Engineer: The target is a GPP34 family phosphoprotein from Streptomyces, and the binder is a nanobody. Both chains are numbered sequentially.
Target sequence: MKTDATSSLCGDFMLAVYLDGQGRVPGYGTGLDFGLSGAMLMELALDGFIHTVDGYIVAVRGAQPQDRALGEVLARIRSSRKPRTASEWVRALSVGAHKRLSAGLIAEGVLVRTPSRLPLPTGWARRYDVLRSERRDAVVRSLGGAADSSERLAALAALASACGAASDGREWSESEALPRSMSPACAQILTAVAACAGLAAFSSWT
Starting nanobody: DVQLQASGGGSVQAGGSLRLSCVASQNISDFQLVGWYRQVPGSQRERVALILYDTIEYAGSVEGRFTISRDNAKNSIYLQMNNLKPEDSAVYYCRAWDGVDYWGQGTQVTVSS

This is the structural model for those sequences.
């Protein structure tokens, strides 16, 4: 059964933060791929499928998310031969992150893939047509206004800040810190995203 | 509600051995993580050894000297400590985790020069 894309943290990150206003995939060397992998991990953490123990990401036994991309991430964590930190998972999952998430959004009619050109060296851009731009616009407004204090919106804003993204000119840094009531896994994932994206650790992150 | 009872501590001369035991009130195969931690007064509790899924990890300071094991039939977790050093002196705590953390009450290990 498919996850409702309008309620998905990682889907909203894809639409509102990862893709630009024209639906283009960012170039190499940005922190946005790490932000996507962080969004997938954080959604699993918010839904109780993973936790941190001694700095390692650990999957809860037996639970299965309905979203296929998240299920594949969880299966990969469960099958790892050794325990890995949040940073190790953020890096490992960043490869191909947008392709895994886009499949569900395309199936739900939120995105349409622009036909591929032949592979080229550096400078390749892939683009999606965003069919439900009002969903993206609503997410952007919520981030800008901070009117919705839901855990998912707070996590989304914190991820955007941690990976160094700018959206509507708003400051995303320390003011976007997670509520203290959120799990330690979410905080560690944010720290991992910031570290992988090359941002210096600030006291507000810990 | 899970209870962990740690035992097996005591005083020993450097170079000696001790075996710590931790008995759980429920089936330890239900826990994804079991382990031993230690704390010296005034310091943070530090990891000594853990079993996470099927992977065993040791702190570098104890690798080769300590062995963690579990016995599902006895609902027990063990720490065999060989070639003990004075810096191994601490209160040792067992831990089990199944989505929720459980800690034993601790057992004192004292190693004399």
């Amino acid at each position: 059964m498919k996850t409702d894309a309008t309620s998905s943290l990682c889907g909203d990150f894809m639409l509102a933060v990862y893709l630009d206003g024209q639906g283009r995939v960012p170039g190499y060397g940005t922190g946005l791929d790490f932000g996507l992998s962080g969004a997938m991990l954080m959604e699993l953490a918010l839904d109780g499928f993973i936790h941190t123990v001694d700095g390692y990401i650990v999957a809860v036994r037996g639970a299965q998310p309905q979203d296929r991309a998240l299920g594949e991430v969880l299966a990969r964590i469960r099958s790892s031969r050794k325990p890995r930190t949040a940073s190790e998972w953020v890096r490992a999952l960043s490869v191909g992150a947008h392709k895994r998430l886009s499949a569900g959004l395309i199936a739900e009619g939120v995105l349409v893939r622009t036909p591929s050109r032949l592979p080229l060296p550096t400078g390749w851009a892939r683009r999606y047509d965003v069919l439900r731009s009002e969903r993206r616009d609503a997410v952007v407004r919520s981030l800008g206004g901070a009117a919705d204090s839901s855990e998912r919106l707070a996590a989304l804003a914190a991820l955007a800040s941690a990976c160094g993204a700018a959206s509507d000119g708003r400051e995303w840094s320390e003011s976007e810190a997670l509520p203290r009531s959120m799990s330690p896994a979410c905080a560690q994932i944010l720290t991992a995203v910031a570290a992988c994206a090359g941002l210096a650790a600030f006291s507000s992150w810990t | 509600d899970v209870q962990l009872q740690a035992s097996g501590g005591g005083s020993v001369q450097a170079g000696g051995s001790l075996r710590l035991s931790c008995v759980a009130s429920q089936n330890i195969s239900d826990f994804q993580l079991v382990g031993w931690y230690r704390q010296v007064p005034g310091s943070q509790r530090e990891r000594v050894a853990l079993i996470l899924y099927d992977t065993i990890e040791y702190a570098g300071s104890v690798e080769g000297r300590f062995t963690i094991s579990r016995d599902n039939a006895k609902n027990s977790i063990y720490l065999q400590m060989n070639n003990l050093k004075p810096e191994d002196s601490a209160v040792y705590y067992c831990r089990a985790w199944d989505g929720v953390d459980y800690w034993g009450q601790g057992t004192q290990v004292t190693v004399s020069s």

Analyst: Every verdict on binding here rests on a computed score of a modelled interface; neither the structures nor the outcomes are measured.

Engineer: Start with Q32E, in CDR1. Should this mutation be avoided?

Analyst: Yes, binding is predicted to drop, so the starting design stays the running best. The binder's Gln32 hydrogen-bonds through its side chain to the backbone of target Ala59 and lies against target Val60 and Arg61. In the mutant, Glu32 has no reliably modelled position. An acid might have been expected to suit Arg61, but the model shows no such pairing, and the contacts don't say why.

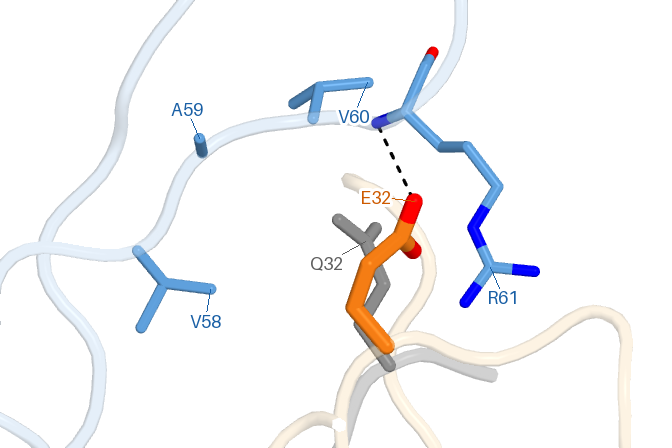
Q32E near target Val58, Ala59, Val60 and Arg61, with the old side chain in gray, the new one in orange and the target's residues in blue. Here and below, any dashes link polar atoms that lie close in one sampled model; a bond that most other predictions lack is treated as absent in the text.

Engineer: Now Q32R + V34L, both in CDR1. Does this mutant gain or lose affinity for the target?

Analyst: It is predicted to lose affinity, and the running best is unchanged. Gln32 again gives up its modelled contacts with Ala59, Val60 and Arg61, and neither new side chain is placed with confidence. The binder's Val34 had no steady target contact to begin with. Extra positive charge near target Arg61 may be unhelpful here, but the two mutations came together, so neither can be blamed alone.

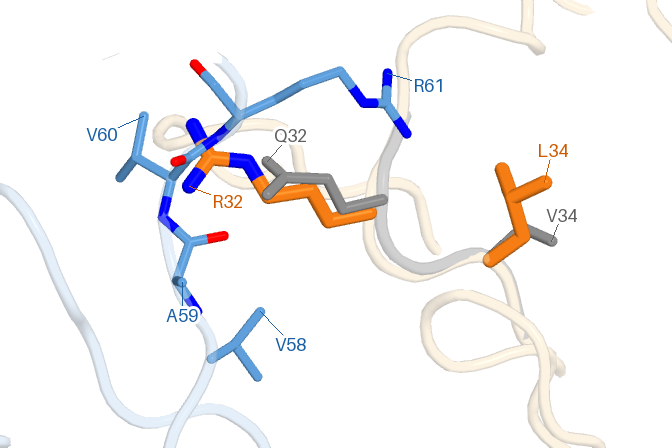
Q32R + V34L laid onto the earlier design's pose, near target Val58, Ala59, Val60 and Arg61.

Engineer: Next, L50P, in CDR2. Is it true that this mutation would leave binding to the target unaffected?

Analyst: No, binding is predicted to rise, and L50P is carried forward. The contacts don't explain it. Leu50 only grazes target Asp54, and so does Pro50. Elsewhere the model even loses two side-chain hydrogen bonds, from the binder's Tyr53 to the backbone of Ala59 and from its Thr55 to the backbone of target Arg81. Proline is a rigid residue, so an effect on the loop's shape is possible, but that is a guess.

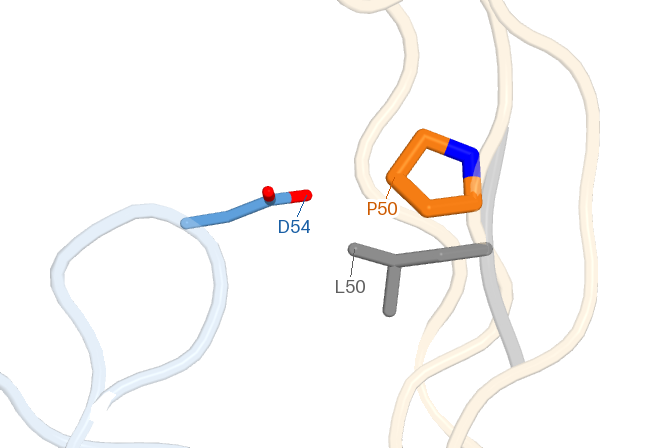
L50P beside target Asp54.

Engineer: On that background, take Y53F, also in CDR2. Should it go into the affinity-maturation round?

Analyst: No; it is predicted to undermine binding, and the running best stays as it was. Tyr53 rests on target Val58 and Pro83, while Phe53 keeps only Val58. The mutation removes just a hydroxyl, so the lost polarity may matter, along with the lost proline contact.

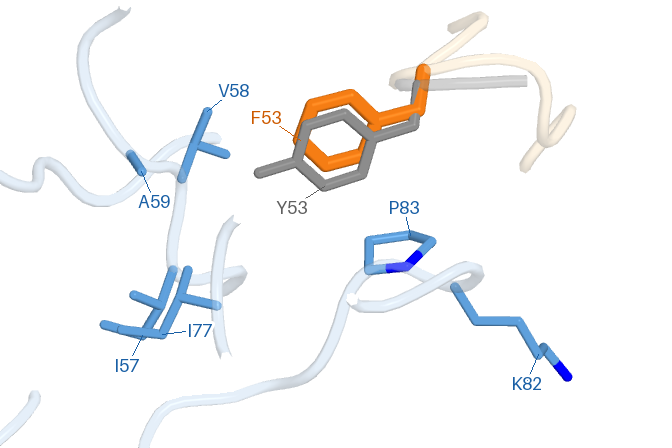
Y53F near target Ile57, Val58, Ala59, Ile77, Lys82 and Pro83.

Engineer: Moving to CDR3, consider R95S. Would one anticipate this mutant to bind the target less well than the running best?

Analyst: Yes, much weaker binding is anticipated from the model, and the mutation is dropped. The binder's Arg95 forms a salt bridge with target Asp54. Serine is short and uncharged, so it cannot replace that bridge, and its own position is uncertain in the model. Losing the charge pair is the likely reason for the large drop.

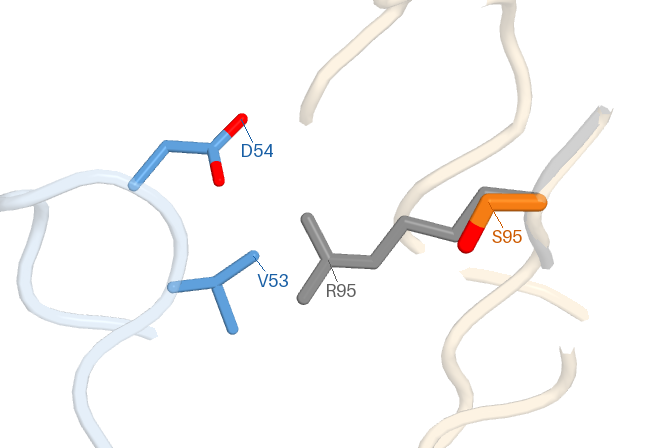
R95S laid onto the earlier design's pose, beside target Val53 and Asp54.

Engineer: Back in CDR2, there is L52F. Is the mutant predicted to be the better binder here?

Analyst: No, it is predicted to be comparable, so the running best keeps Leu52. Leucine sits against target Tyr56, Val58 and Pro83; phenylalanine covers those and also reaches Val53 and Asp54. Around it, Tyr53 and Thr55 regain their hydrogen bonds to the backbones of Ala59 and Arg81, and the binder's Glu57 touches Pro83. Against that, the binder loses Asp30's backbone hydrogen bond to Arg61 and Gln32's side-chain bond to Ala59. The gains and losses may roughly cancel.

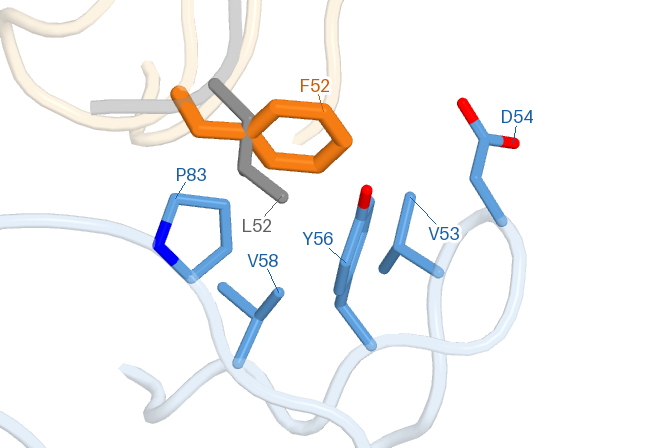
L52F among target Val53, Asp54, Tyr56, Val58 and Pro83.

Engineer: What about W97L, in CDR3? Should this mutation be avoided?

Analyst: Yes, binding is predicted to drop sharply, and the running best stands. The binder's Trp97 covers target His51, Val53 and Val58. Leucine is also greasy but much smaller and not aromatic, and the model cannot place it confidently. The loss of that broad surface probably accounts for the result.

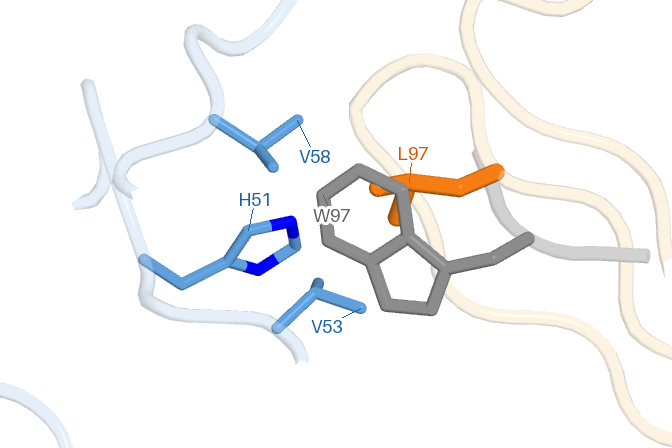
W97L near target His51, Val53 and Val58.

Engineer: Then I56P + E57I, neighbors in CDR2. Does this mutant gain or lose affinity for the target?

Analyst: It is predicted to gain affinity, and both mutations are carried forward. Position 56 has no steady target contact before or after. At position 57, a hydrogen bond from glutamate to target Tyr56 gives way to isoleucine lying against Tyr56 and Pro83. Tyr53 also regains its bond to the backbone of Ala59, while Asp30 loses its backbone bond to Arg61. A greasy side chain plausibly suits Tyr56 and Pro83, but the pair was tested together, so the gain can't be assigned to either mutation.

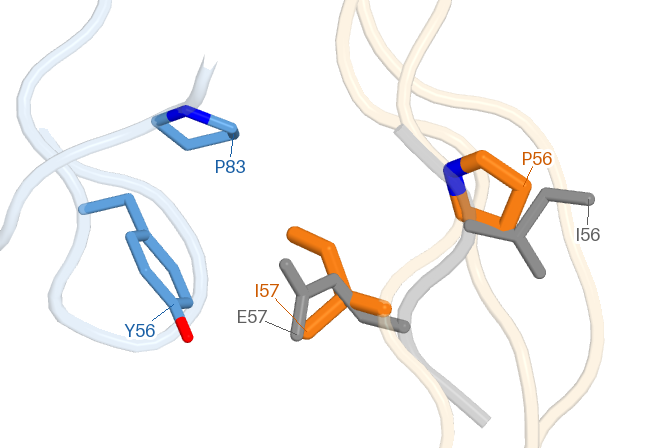
I56P + E57I near target Tyr56 and Pro83.

Engineer: On the updated running best, consider Y53V + R95M, in CDR2 and CDR3. Is it true that the pair would leave binding to the target unaffected?

Analyst: No, binding is predicted to drop a long way, and neither mutation is kept. Tyr53 had been touching Val58 and bonding to the backbone of Ala59, and Arg95 had been bridging to Asp54. Neither replacement has a dependable modelled position. Methionine carries no charge to pair with Asp54, which may weigh heavily, though the pair doesn't separate the two effects.

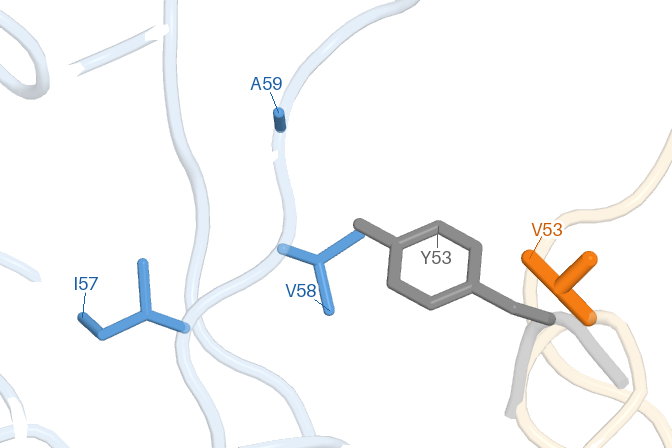
Y53V, from the Y53V + R95M mutant, laid onto the earlier design's pose near target Ile57, Val58 and Ala59.

Engineer: A gentler pair is T55S + R95K. Should it go into the affinity-maturation round?

Analyst: No; it is predicted to undermine binding badly, so the running best remains. Ser55 still touches Pro83 but loses threonine's side-chain hydrogen bond to the backbone of Arg81. Lys95 keeps the salt bridge with Asp54. A preserved charge pair therefore isn't enough here, and the contacts don't show which mutation does more of the damage.

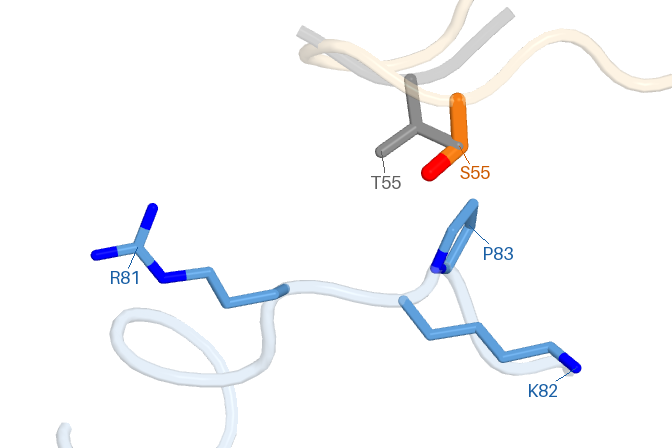
T55S, from the T55S + R95K mutant, near target Arg81, Lys82 and Pro83.

Engineer: Position 53 again, this time Y53D. Would one anticipate this mutant to bind the target less well than the running best?

Analyst: No; the model anticipates better binding, and Y53D is carried forward. Tyrosine's contact with Val58 and its bond to the backbone of Ala59 both go. In exchange, Asp53 forms a salt bridge with target Arg61, and Gln32 now rests against that same arginine. Pairing opposite charges is the likely benefit.

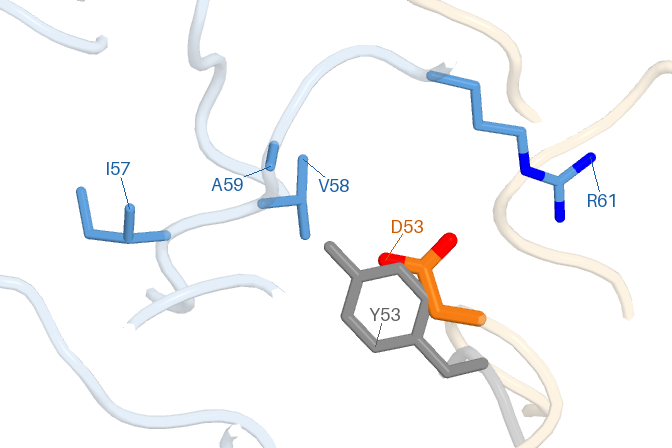
Y53D near target Ile57, Val58, Ala59 and Arg61.

Engineer: With Asp53 in place, try Q32R by itself. Is the mutant predicted to be the better binder here?

Analyst: Yes, it is predicted to be better, and Q32R is carried forward. Arg32 keeps the side-chain hydrogen bond to the backbone of Ala59 and the contact with Arg61, although it brings two positive charges close together. The model also loses Ser29's backbone bond to Arg61 and Ile57's contact with Pro83. On contacts alone the gain is unexplained. Asp53 may help offset the crowded charge, and the earlier Q32R + V34L mutant lacked it, but it also differed in other ways.

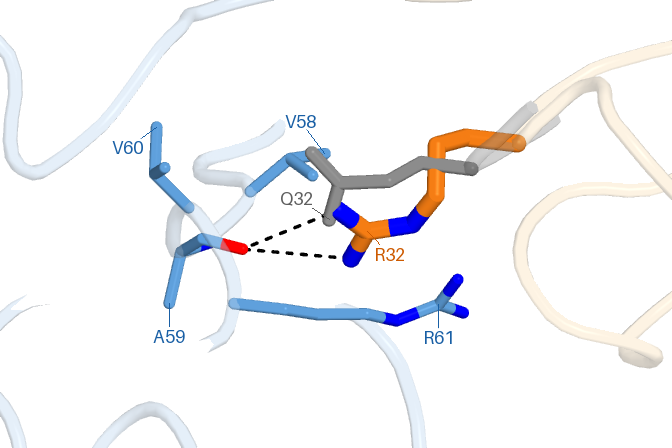
Q32R near target Val58, Ala59, Val60 and Arg61.

Engineer: Now I57A + W97F, in CDR2 and CDR3. Should these mutations be avoided?

Analyst: Yes, binding is predicted to drop heavily, and the running best is unchanged. Ile57 had been resting on Tyr56, and Trp97 on His51, Val53 and Val58; neither new side chain is placed reliably. Both replacements are smaller, so lost greasy surface is a fair suspect, but the two effects can't be separated.

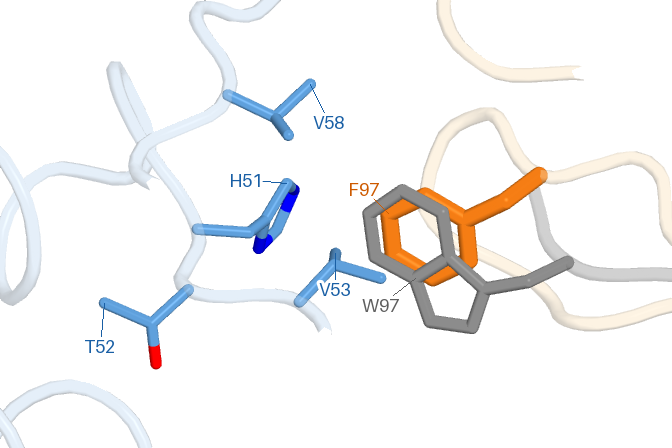
W97F, from the I57A + W97F mutant, near target His51, Thr52, Val53 and Val58.

Engineer: L52F was neutral earlier. On today's running best, does the mutant gain or lose affinity for the target?

Analyst: It is now predicted to lose a great deal of affinity, so Leu52 stays. Leucine touches Val53, Tyr56, Val58 and Pro83, whereas Phe52 no longer has a confident position. The surroundings have changed since the first attempt, and the bulkier ring may no longer fit them.

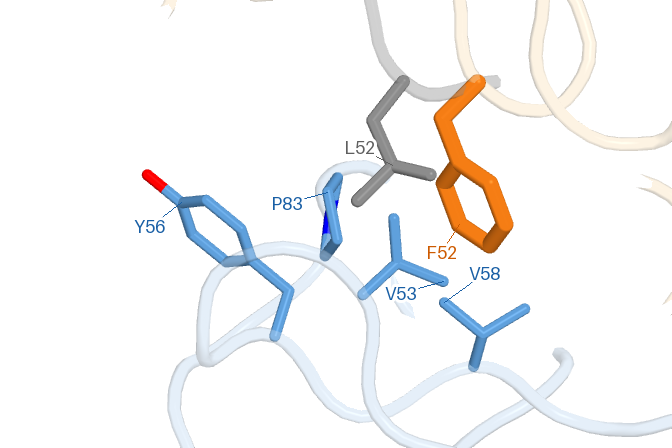
L52F near target Val53, Tyr56, Val58 and Pro83, on the later background.

Engineer: Consider R32K in CDR1. Is it true that this mutation would leave binding to the target unaffected?

Analyst: No, binding is predicted to drop, and Arg32 is retained. Lys32 keeps the bond to the backbone of Ala59 and picks up Val58, but it leaves Arg61, and Asp53 loses its salt bridge with Arg61. That lost bridge is the most plausible cost, since the positive charge at position 32 is unchanged.

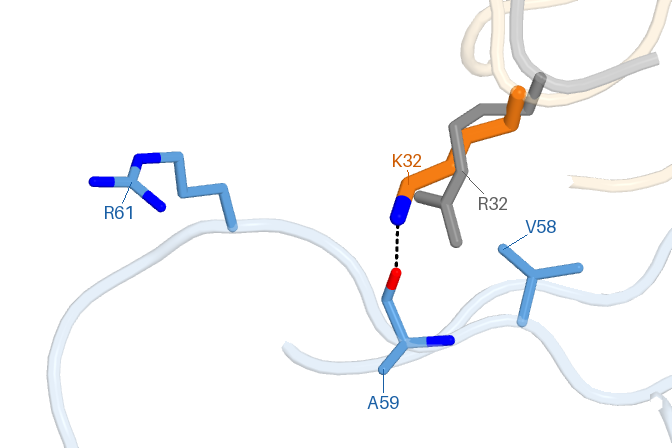
R32K near target Val58, Ala59 and Arg61.

Engineer: And R32L, at the same position? Should it go into the affinity-maturation round?

Analyst: No; it is predicted to undermine binding severely, and the running best stands. Leu32 still touches Arg61 but loses the hydrogen bond to the backbone of Ala59. A greasy side chain cannot make that bond, which probably contributes.

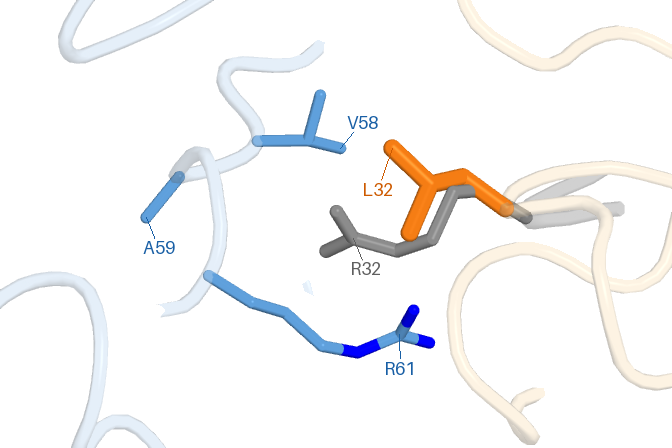
R32L near target Val58, Ala59 and Arg61.

Engineer: Next is I57D + W97F. Would one anticipate this mutant to bind the target less well than the running best?

Analyst: Yes, far weaker binding is anticipated from the model, and neither mutation is kept. The contacts of Ile57 with Tyr56 and of Trp97 with His51, Val53 and Val58 are replaced by side chains of uncertain position. Aspartate puts a charge where a greasy residue had been, a likely handicap, but W97F again clouds the comparison.

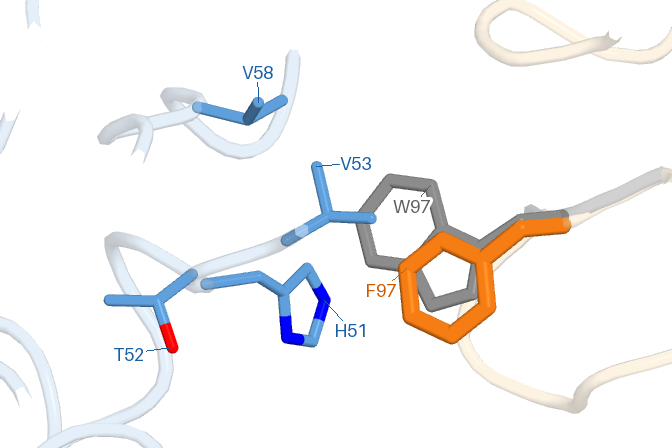
W97F, from the I57D + W97F mutant, laid onto the earlier design's pose near target His51, Thr52, Val53 and Val58.

Engineer: Now L33Y, in CDR1. Is the mutant predicted to be the better binder here?

Analyst: No, it is predicted to be far worse, so Leu33 stays. Tyr33 keeps leucine's contact with Val53 and adds both contact and a hydrogen bond with Asp54. Ile57 also regains Pro83, but Leu52 loses Val53. The added contacts make the size of the drop hard to explain; tyrosine's bulk may disturb its neighbors.

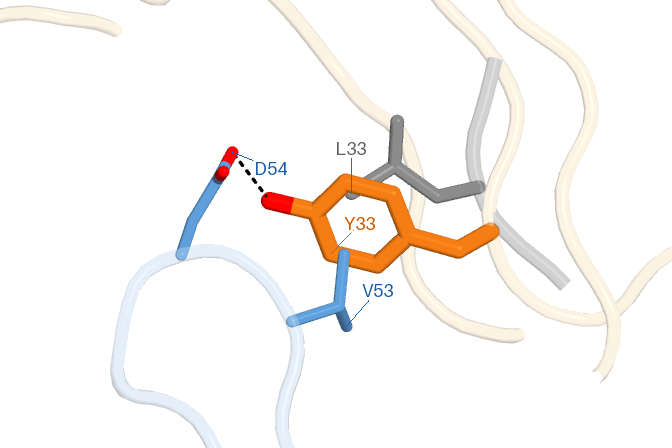
L33Y near target Val53 and Asp54.

Engineer: Which design comes out on top, then?

Analyst: The one carrying Q32R + L50P + Y53D + I56P + E57I, predicted to bind far better than the start, with moderate confidence in its modelled interface.
Final design: DVQLQASGGGSVQAGGSLRLSCVASQNISDFRLVGWYRQVPGSQRERVAPILDDTPIYAGSVEGRFTISRDNAKNSIYLQMNNLKPEDSAVYYCRAWDGVDYWGQGTQVTVSS

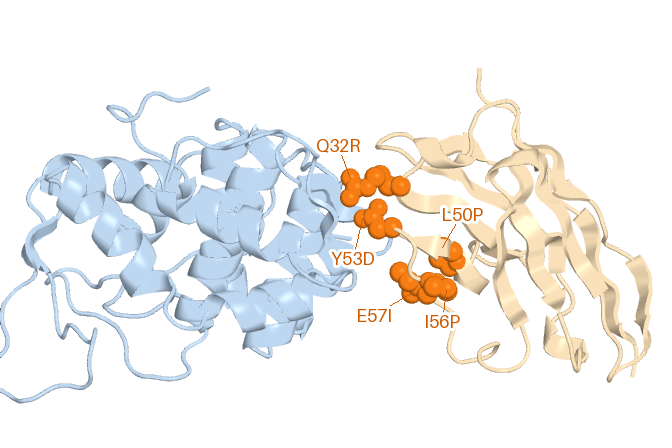
The whole final complex, with the target in pale blue, the binder in pale orange and the side chains that differ from the start as orange spheres.

Engineer: What does this target want from a binder?

Analyst: The predictions favor greasy side chains over His51, Val53, Tyr56, Val58 and Pro83, flanked by charges matched to Asp54 and Arg61.

In CDR3, they favor keeping Arg95 for Asp54: serine alone is costly, and lysine and methionine both fail, though only in pairs. They also favor Trp97, since leucine alone is costly and phenylalanine appears only in losing pairs.

In CDR2, Leu52 is the safer choice, because phenylalanine goes from neutral to harmful as the background changes. Position 53 favors an acid facing Arg61, while phenylalanine does worse than tyrosine. Pro50 helps for reasons the contacts don't show. Pro56 and Ile57 help as a pair, and alanine or aspartate at 57 is seen only alongside W97F. Thr55 is best left alone, though serine there was tried only with R95K.

In CDR1, Leu33 is preferred to tyrosine. Position 32 favors arginine once Asp53 is present, over lysine and, by a wider margin, leucine; glutamate fares worse than glutamine in the starting design.

What to avoid, then, is shrinking Trp97, removing the charge at Arg95, or assuming that an added contact or a verdict from an earlier background will hold.